# Fitting a nanobody to a charged and hydrophobic surface

A site that mixes charged and hydrophobic side chains poses a chemical dilemma. Covering nonpolar surface is favorable, but it can also strip water from neighboring charges, which then need new partners. Here a nanobody (VHH) faced such a site on an ATP-dependent serine protease from Flavobacteriaceae.

Target sequence, possibly a single domain of the protein: MAVKVKKAYSYADIVKKSFKTMALTGEWLRHQGVVEQSGSILIYGDSGHGKTTYAMQFMKELTKSGKVLYNTAEEGMRMSFMRSLRLNNMKVVSSKFTFQKEKYDDMVLRLRRKRQPKIVIVDSVQYVFRGKKAADYFNLIEEFDTTLFIFISHVSKGHPEGAVANEIYWDCQNRILIQDFKAIVEKSRCGADEITPLIINQERADARDLKLLKKG

Starting nanobody: QVQLQESGGGLVQPGGSLRLSCAASGRTVSYYYMSWFRQAPGKEREFVAVAAPGSGKLFYADSVQGRFTVSRDDAKNTVYLQMNSLKPEDTAVYYCAISYTVDPRTRLSYWGQGTQVTVSA

A model of the two together, with the target as the first chain:
């Protein structure tokens, strides 16, 4: 039985395609650049540096483009997660997002249902992909090829922890380093003329700055 | 191609003053931390002062607090260090840096080549 080979795209085919992008404006557009509504974004950094706060603020902006599923697989729907929602004033877009705590297989089953959000935040890669391989990441983004996945990853020795997170590190369209309540774009595939860092929380960033400067 | 050029170093007597300047080119600096570090012979490079982007908050090493003033002029892409009441222990090569983070000794930072400040009787 022969494997069916997909038809290749010509130049003419490609120039006729309409590519959907996220409706980012202002500071978010200067920070992230142009973002396609497919593939992946990686947000990574050490614990306690602002990854969750950044993800929630980014989610708020992304609700301008559609509904968001936040997979809180690591933290779950605990008091600490609810406090983060309140502190980031997520109530103002409450009709535009839903939550679940799901590992890889259950998340895939959910996303196959009708009328699922096309923006999915995975918090974290390490919990959702436990026992999974790099191939499972590619299978995910290929099956859900009109969905933007935003992966939150822990670090080990300054790099995303584990084989799956490492694969996302190289494959993602945008890669965001979270450090001391600042977000630094290391990669923006579609880009902009100048990509700027974003201050996640001024008060906390200032406090971190003082600590770092006093140590050295 | 970001380039940083320090100027204003020299020889001065104890109690004297110097004003260092650092002009940046190749990038708009208004979104960056702009900082001064110094290195005396045989010692590690140490923090002196930093001017944060945006609000322009200023931070100083304890050893220079009250004597040195950092300032920035984003329209000129320039950071300054006014050094007053200079002491022999202030003798060092002074470096400016810009960075996405407060500590430019990490990745994603740019450094100048340094300017010598010598405080000697």

Every structure and binding outcome described here was computed rather than measured. Numbering runs sequentially along each chain, not by an antibody scheme. Each variant was made from and compared with the parent sequence, the best design up to that point. The first parent had no reliably predicted position on the target.

## 1. Tyr31Asp and Leu108Val

With Tyr31Asp in CDR1 and Leu108Val in CDR3, the binder was predicted to hold the target less firmly. These mutations, in the first and third binding loops, exchanged an aromatic ring for a carboxylate and shortened a hydrophobic side chain. Neither design docked convincingly, so contacts could not explain the loss. The starting sequence remained the parent.

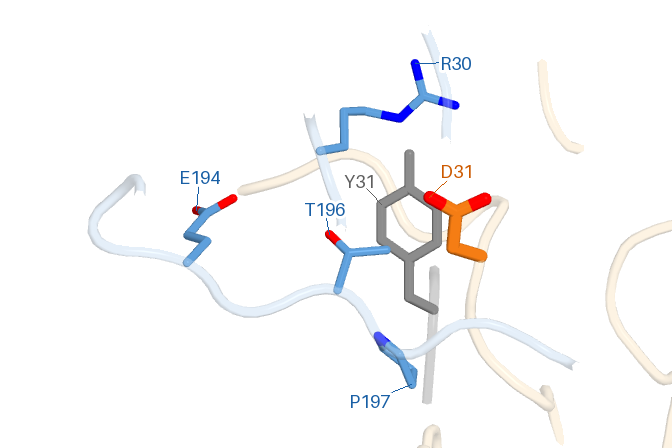
Tyr31Asp is shown with the old side chain gray, the new one orange, and target Arg30, Glu194, Thr196 and Pro197 blue. Each close-up shows one of several predicted models, with close polar atoms joined by dashes; the text counts only contacts that most of the models share.

## 2. Ala52Leu and Tyr110Trp

When Ala52Leu in CDR2 and Tyr110Trp in CDR3 were made, predicted binding was far better. A defined complex emerged, with Leu52 resting against target Asp206 and Trp110 making no consistent contact.

Leucine may have filled space that alanine could not reach, while tryptophan may have supported the binder's own structure. Neither mutation was tested alone, so the gain belonged to the pair. Both were carried into the new parent sequence.

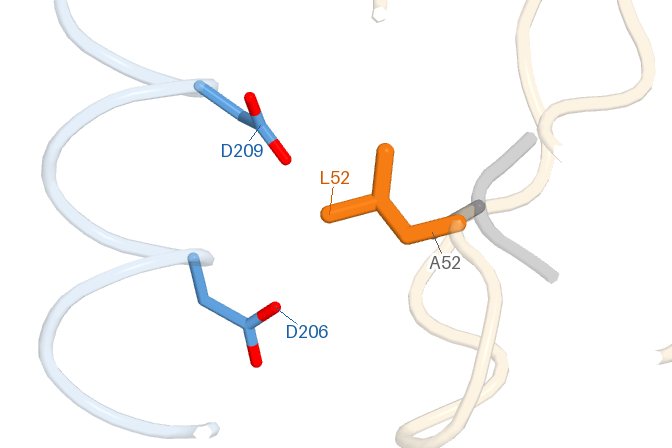
Ala52Leu is shown beside target Asp206 and Asp209.

## 3. Tyr33Glu

Adding Tyr33Glu to CDR1 was expected to make binding much weaker. Tyr33 had lain against target Lys182 and Asp209 and hydrogen-bonded to both, whereas the variant could not be placed reliably. A tyrosine hydroxyl can donate and accept hydrogen bonds, which suits oppositely charged neighbors. Glutamate lacked the ring and probably repelled the aspartate. The parent was kept.

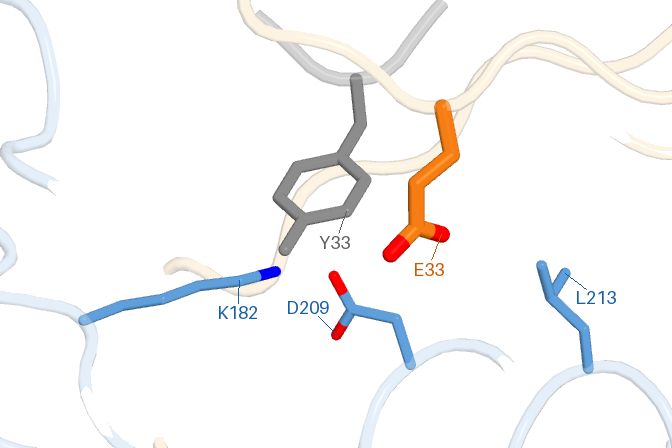
Tyr33Glu is shown with target Lys182, Asp209 and Leu213.

## 4. Tyr31Leu and Val102Phe

Tyr31Leu in CDR1 with Val102Phe in CDR3 was a large loss for predicted binding. In the parent, Tyr31 touched target Arg30 and Thr196, and Val102 nestled against Asp209, Leu212 and Leu213 of a target helix. Phenylalanine may have been too bulky there, or leucine a poor substitute for the flat ring at position 31. The variant gave no dependable complex in which to check either idea and was discarded.

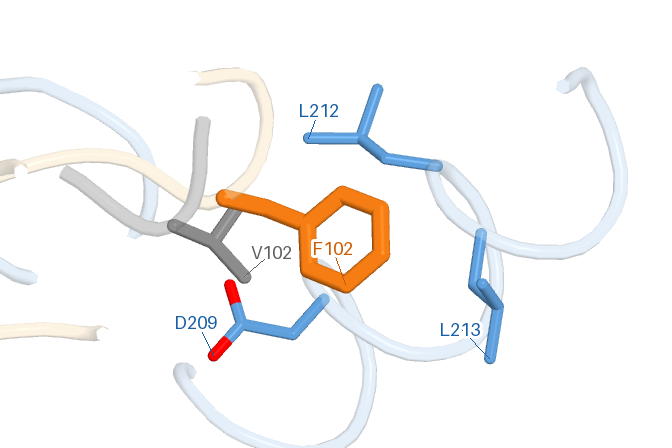
Val102Phe is shown with target Asp209, Leu212 and Leu213.

## 5. Thr28Tyr and Ser55Tyr

Once Thr28Tyr in CDR1 and Ser55Tyr in CDR2 were present, the binder's modelled hold loosened greatly. Thr28 had hydrogen-bonded to target Glu194, and Ser55 to target Gln202 and Asp206. Tyr28 instead lay against target Arg30, Glu194 and Thr196 without those bonds, while Tyr55 found no steady partner.

Nearby contacts shifted too: binder Arg27 gained a backbone hydrogen bond to target Glu194, but binder Tyr32 lost its bonds to that loop. The new packing apparently could not replace the fit of the small polar residues, and neither mutation was kept.

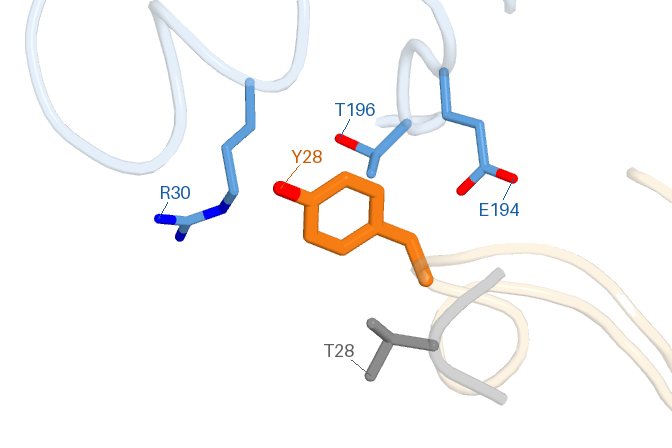
Thr28Tyr is shown with target Arg30, Glu194 and Thr196.

## 6. Tyr33Asp and Phe59Gln

With Tyr33Asp in CDR1 and Phe59Gln in CDR2, the binder was computed to hold the target far less firmly. An acid again replaced the tyrosine that had bridged target Lys182 and Asp209, and a polar amide replaced the ring that had covered target Leu210 and Leu213. Either change could have contributed, although no clear binding arrangement remained to inspect. The parent was unchanged.

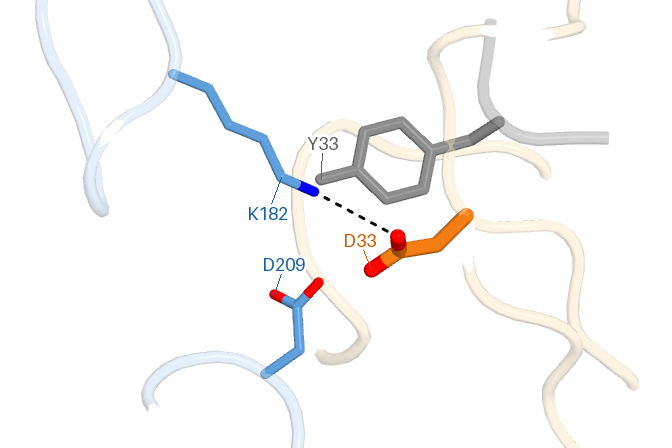
Tyr33Asp is shown with target Lys182 and Asp209.

## 7. Leu52Ile and Thr101Leu

When Leu52Ile in CDR2 and Thr101Leu in CDR3 were made, predicted binding was comparable. Thr101 had only grazed target Gln179 and Ile184, whereas Leu101 settled against both and against target Lys182. Conversely, Ile52 merely brushed the helix that Leu52 had leaned on, and binder Ser55 lost its hydrogen bond to target Asp206. Gains and losses may have cancelled, and the parent was retained.

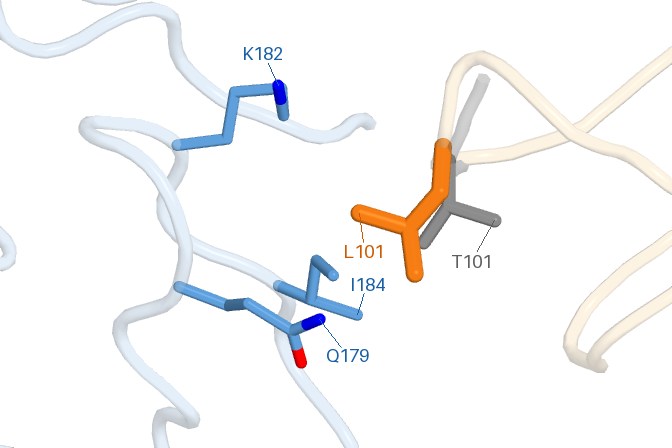
Thr101Leu is shown with target Gln179, Lys182 and Ile184.

## 8. Ser55Arg

Adding Ser55Arg to CDR2 was expected to make binding much weaker. Although arginine can pair with aspartate, it made no lasting contact, and serine's hydrogen bonds to target Gln202 and Asp206 disappeared. Binder Arg27, Tyr31 and Tyr32 also lost contacts. As with tyrosine here, a large side chain probably did not fit and may have shifted the whole binder. The mutation was dropped.

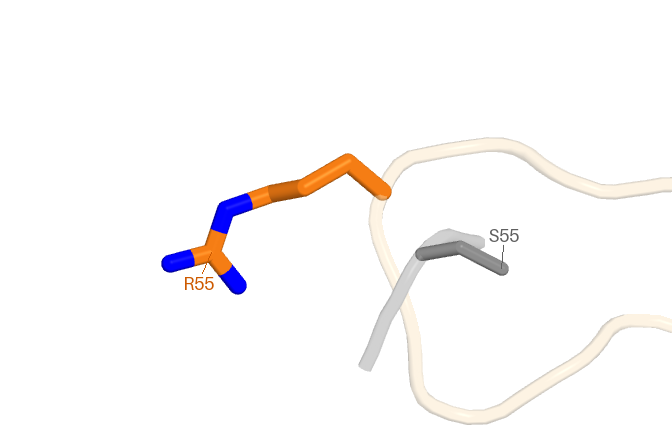
Ser55Arg is shown with the old binder laid onto the new pose and no target residue close enough to draw.

## 9. Tyr31Arg and Arg105Val

Tyr31Arg in CDR1 with Arg105Val in CDR3 was a large loss for computed binding. Tyr31 had rested against target Arg30 and Thr196, so arginine there may have introduced charge repulsion. Binder Arg105 had no regular partner on the target but could have influenced its own loop. The variant's placement was too uncertain to separate these effects, and the parent stood.

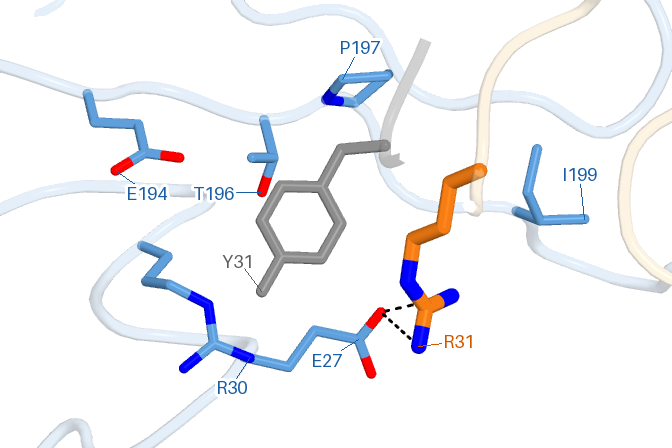
Tyr31Arg is shown with target residues including Glu27, Arg30, Thr196 and Pro197.

## 10. Leu52Lys and Thr106Gly

Once Leu52Lys in CDR2 and Thr106Gly in CDR3 were present, the predicted hold loosened sharply. Lys52 formed a salt bridge with target Asp206, which leucine had simply touched. However, binder Val50 lost contact with target Leu213, and binder Pro53 and Tyr32 lost hydrogen bonds to target Gln202 and Ile195, respectively.

The ion pair may not have repaid the cost of desolvation and rearrangement. Position 106 had no steady contact in either design, though glycine could have made CDR3 more flexible. Neither mutation was retained.

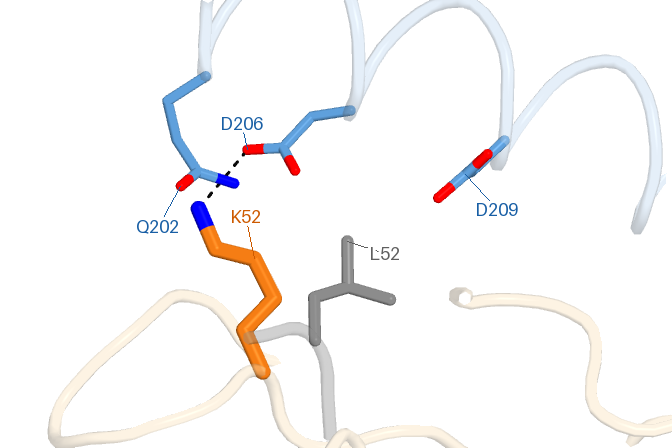
Leu52Lys is shown with target Gln202, Asp206 and Asp209.

## 11. Tyr100Glu

With Tyr100Glu in CDR3, the binder was predicted to hold the target more firmly. Tyrosine had contacted target Ile184, Thr196 and Pro197 and hydrogen-bonded to the backbone of target Ile195. Glutamate kept only the packing with Ile184 and Pro197. Elsewhere, binder Pro53 gained contact with target Ile199, while binder Tyr32 lost its hydrogen bond to target Glu194.

These contacts did not readily explain the gain, although a slimmer side chain may have let the binder seat better. This variant became the parent sequence.

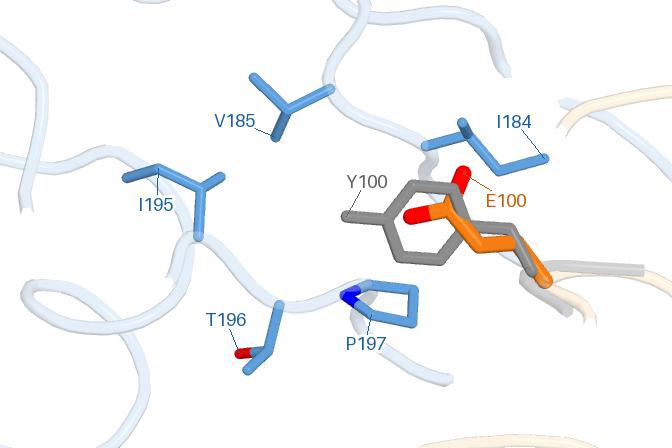
Tyr100Glu is shown with target Ile184, Val185, Ile195, Thr196 and Pro197.

## 12. Val102His and Arg107Tyr

Val102His with Arg107Tyr, both in CDR3, was about neutral for predicted binding. His102 kept valine's contacts with target Leu212 and Leu213 but not Asp209. Tyr107 gave up arginine's salt bridge to target Glu186 and found no replacement. Either that bridge contributed little or histidine offset its loss. The parent was kept.

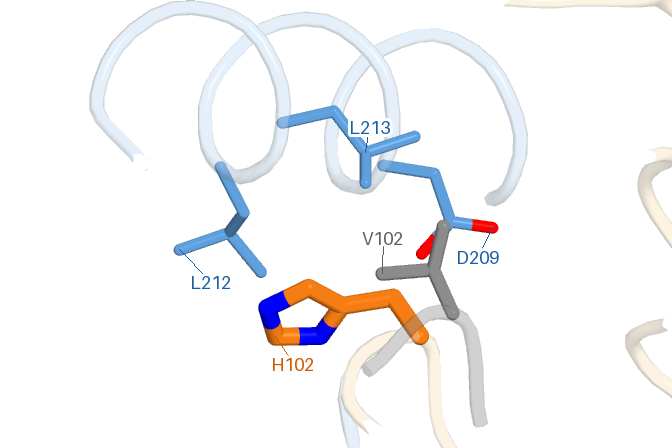
Val102His is shown with target Asp209, Leu212 and Leu213.

## 13. Thr28Ser and Leu52Lys

Adding Thr28Ser to CDR1 and Leu52Lys to CDR2 was expected to make binding much weaker. The parent's Thr28 had bonded to target Glu194 and its Leu52 had touched target Asp206, but the variant had no well-defined docking position. Serine preserved the hydroxyl, and lysine had already appeared in a large loss, so suspicion fell on Lys52 without proof. Both mutations were discarded.

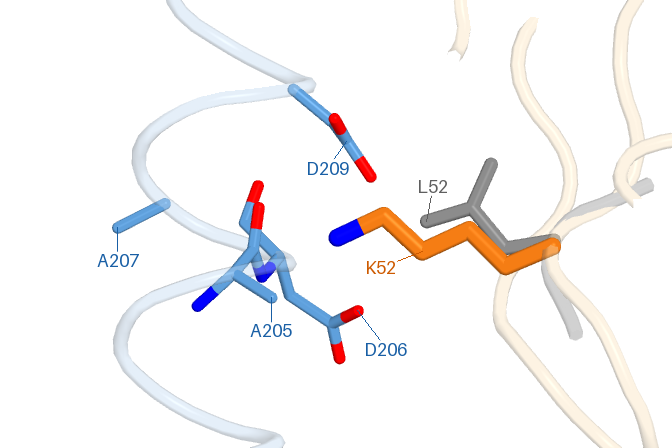
Leu52Lys is shown with the variant laid onto the earlier design's pose, near target Ala205, Asp206, Ala207 and Asp209.

## 14. Leu52Trp

Leu52Trp in CDR2 was a large loss for modelled binding. Tryptophan reached further than leucine, hydrogen-bonding to target Asp206 and Asp209 and touching target Leu210 and Leu213. Yet binder Val50 lost target Leu213, and binder Pro53 lost target Ile199 and Gln202. The bulky indole seemed to win its contacts by displacing its neighbors, and leucine stayed in the parent.

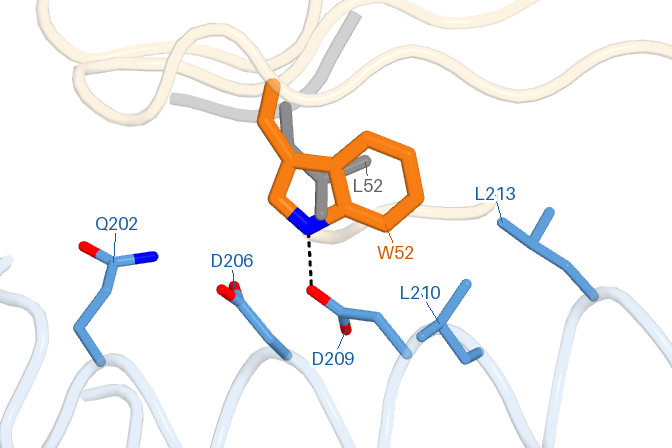
Leu52Trp is shown with target Gln202, Asp206, Asp209, Leu210 and Leu213.

## 15. Gly54Asn

Once Gly54Asn was present in CDR2, the predicted hold loosened. Both residues only skimmed target Ile199 and Gln202, but adjacent Pro53 lost its contacts with them, and binder Tyr33 lost its hydrogen bond to target Lys182. Glycine may have permitted a loop shape that asparagine disturbed. The mutation was not adopted.

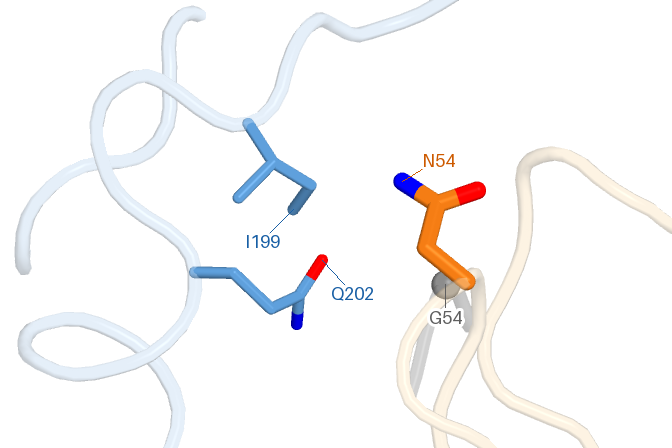
Gly54Asn is shown with target Ile199 and Gln202.

## 16. Tyr31Glu and Thr101Asn

With Tyr31Glu in CDR1 and Thr101Asn in CDR3, the binder was predicted to hold the target far less firmly. Glu31 still touched target Thr196 and Pro197 but, despite its complementary charge, lost tyrosine's packing and hydrogen bond with target Arg30. Asn101 bonded to target Gln179, which threonine had scarcely reached. That bond apparently did not compensate, though neither mutation was isolated. The parent was retained.

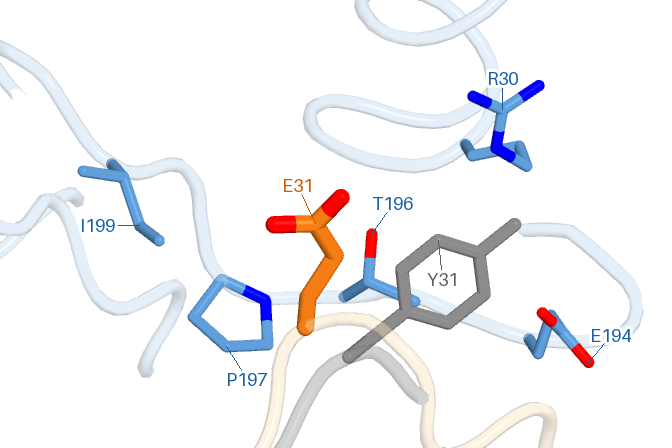
Tyr31Glu is shown with target Arg30, Glu194, Thr196, Pro197 and Ile199.

## What the predictions favor at this site

The best design carried Ala52Leu, Tyr100Glu and Tyr110Trp. It had a confidently modelled interface and far better predicted binding than the start.

Final nanobody: QVQLQESGGGLVQPGGSLRLSCAASGRTVSYYYMSWFRQAPGKEREFVAVALPGSGKLFYADSVQGRFTVSRDDAKNTVYLQMNSLKPEDTAVYYCAISETVDPRTRLSWWGQGTQVTVSA

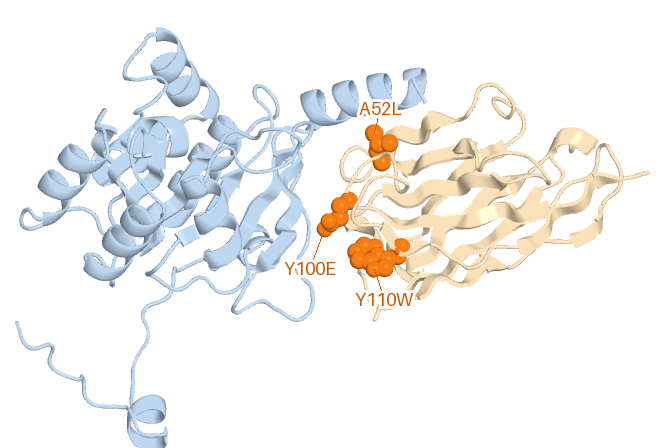
The final complex is shown with the target pale blue, the binder pale orange, and side chains that differ from the start as orange spheres.

In CDR1, the predictions favored tyrosine at position 33, between target Lys182 and Asp209. Evidence from paired mutations also supported Tyr31 against target Arg30 and Thr28 bonded to target Glu194.

Along the target helix, they favored a medium-sized aliphatic residue at binder position 52, followed by Pro53, Gly54 and a small polar Ser55. Binder Lys57 paired with target Asp206, while binder Phe47, Val50, Phe59 and Val102 covered the leucine patch around target Leu213. In CDR3, glutamate was preferred to tyrosine at position 100, where it joined Leu108 against target Ile184.

The changes to avoid, by these predictions, were acids at binder position 33, bulky residues at 52 or 55, asparagine at 54, and probably lysine at 52 or loss of the ring at 31. A new salt bridge or hydrogen bond was no assurance of better predicted binding when neighboring contacts were lost with it.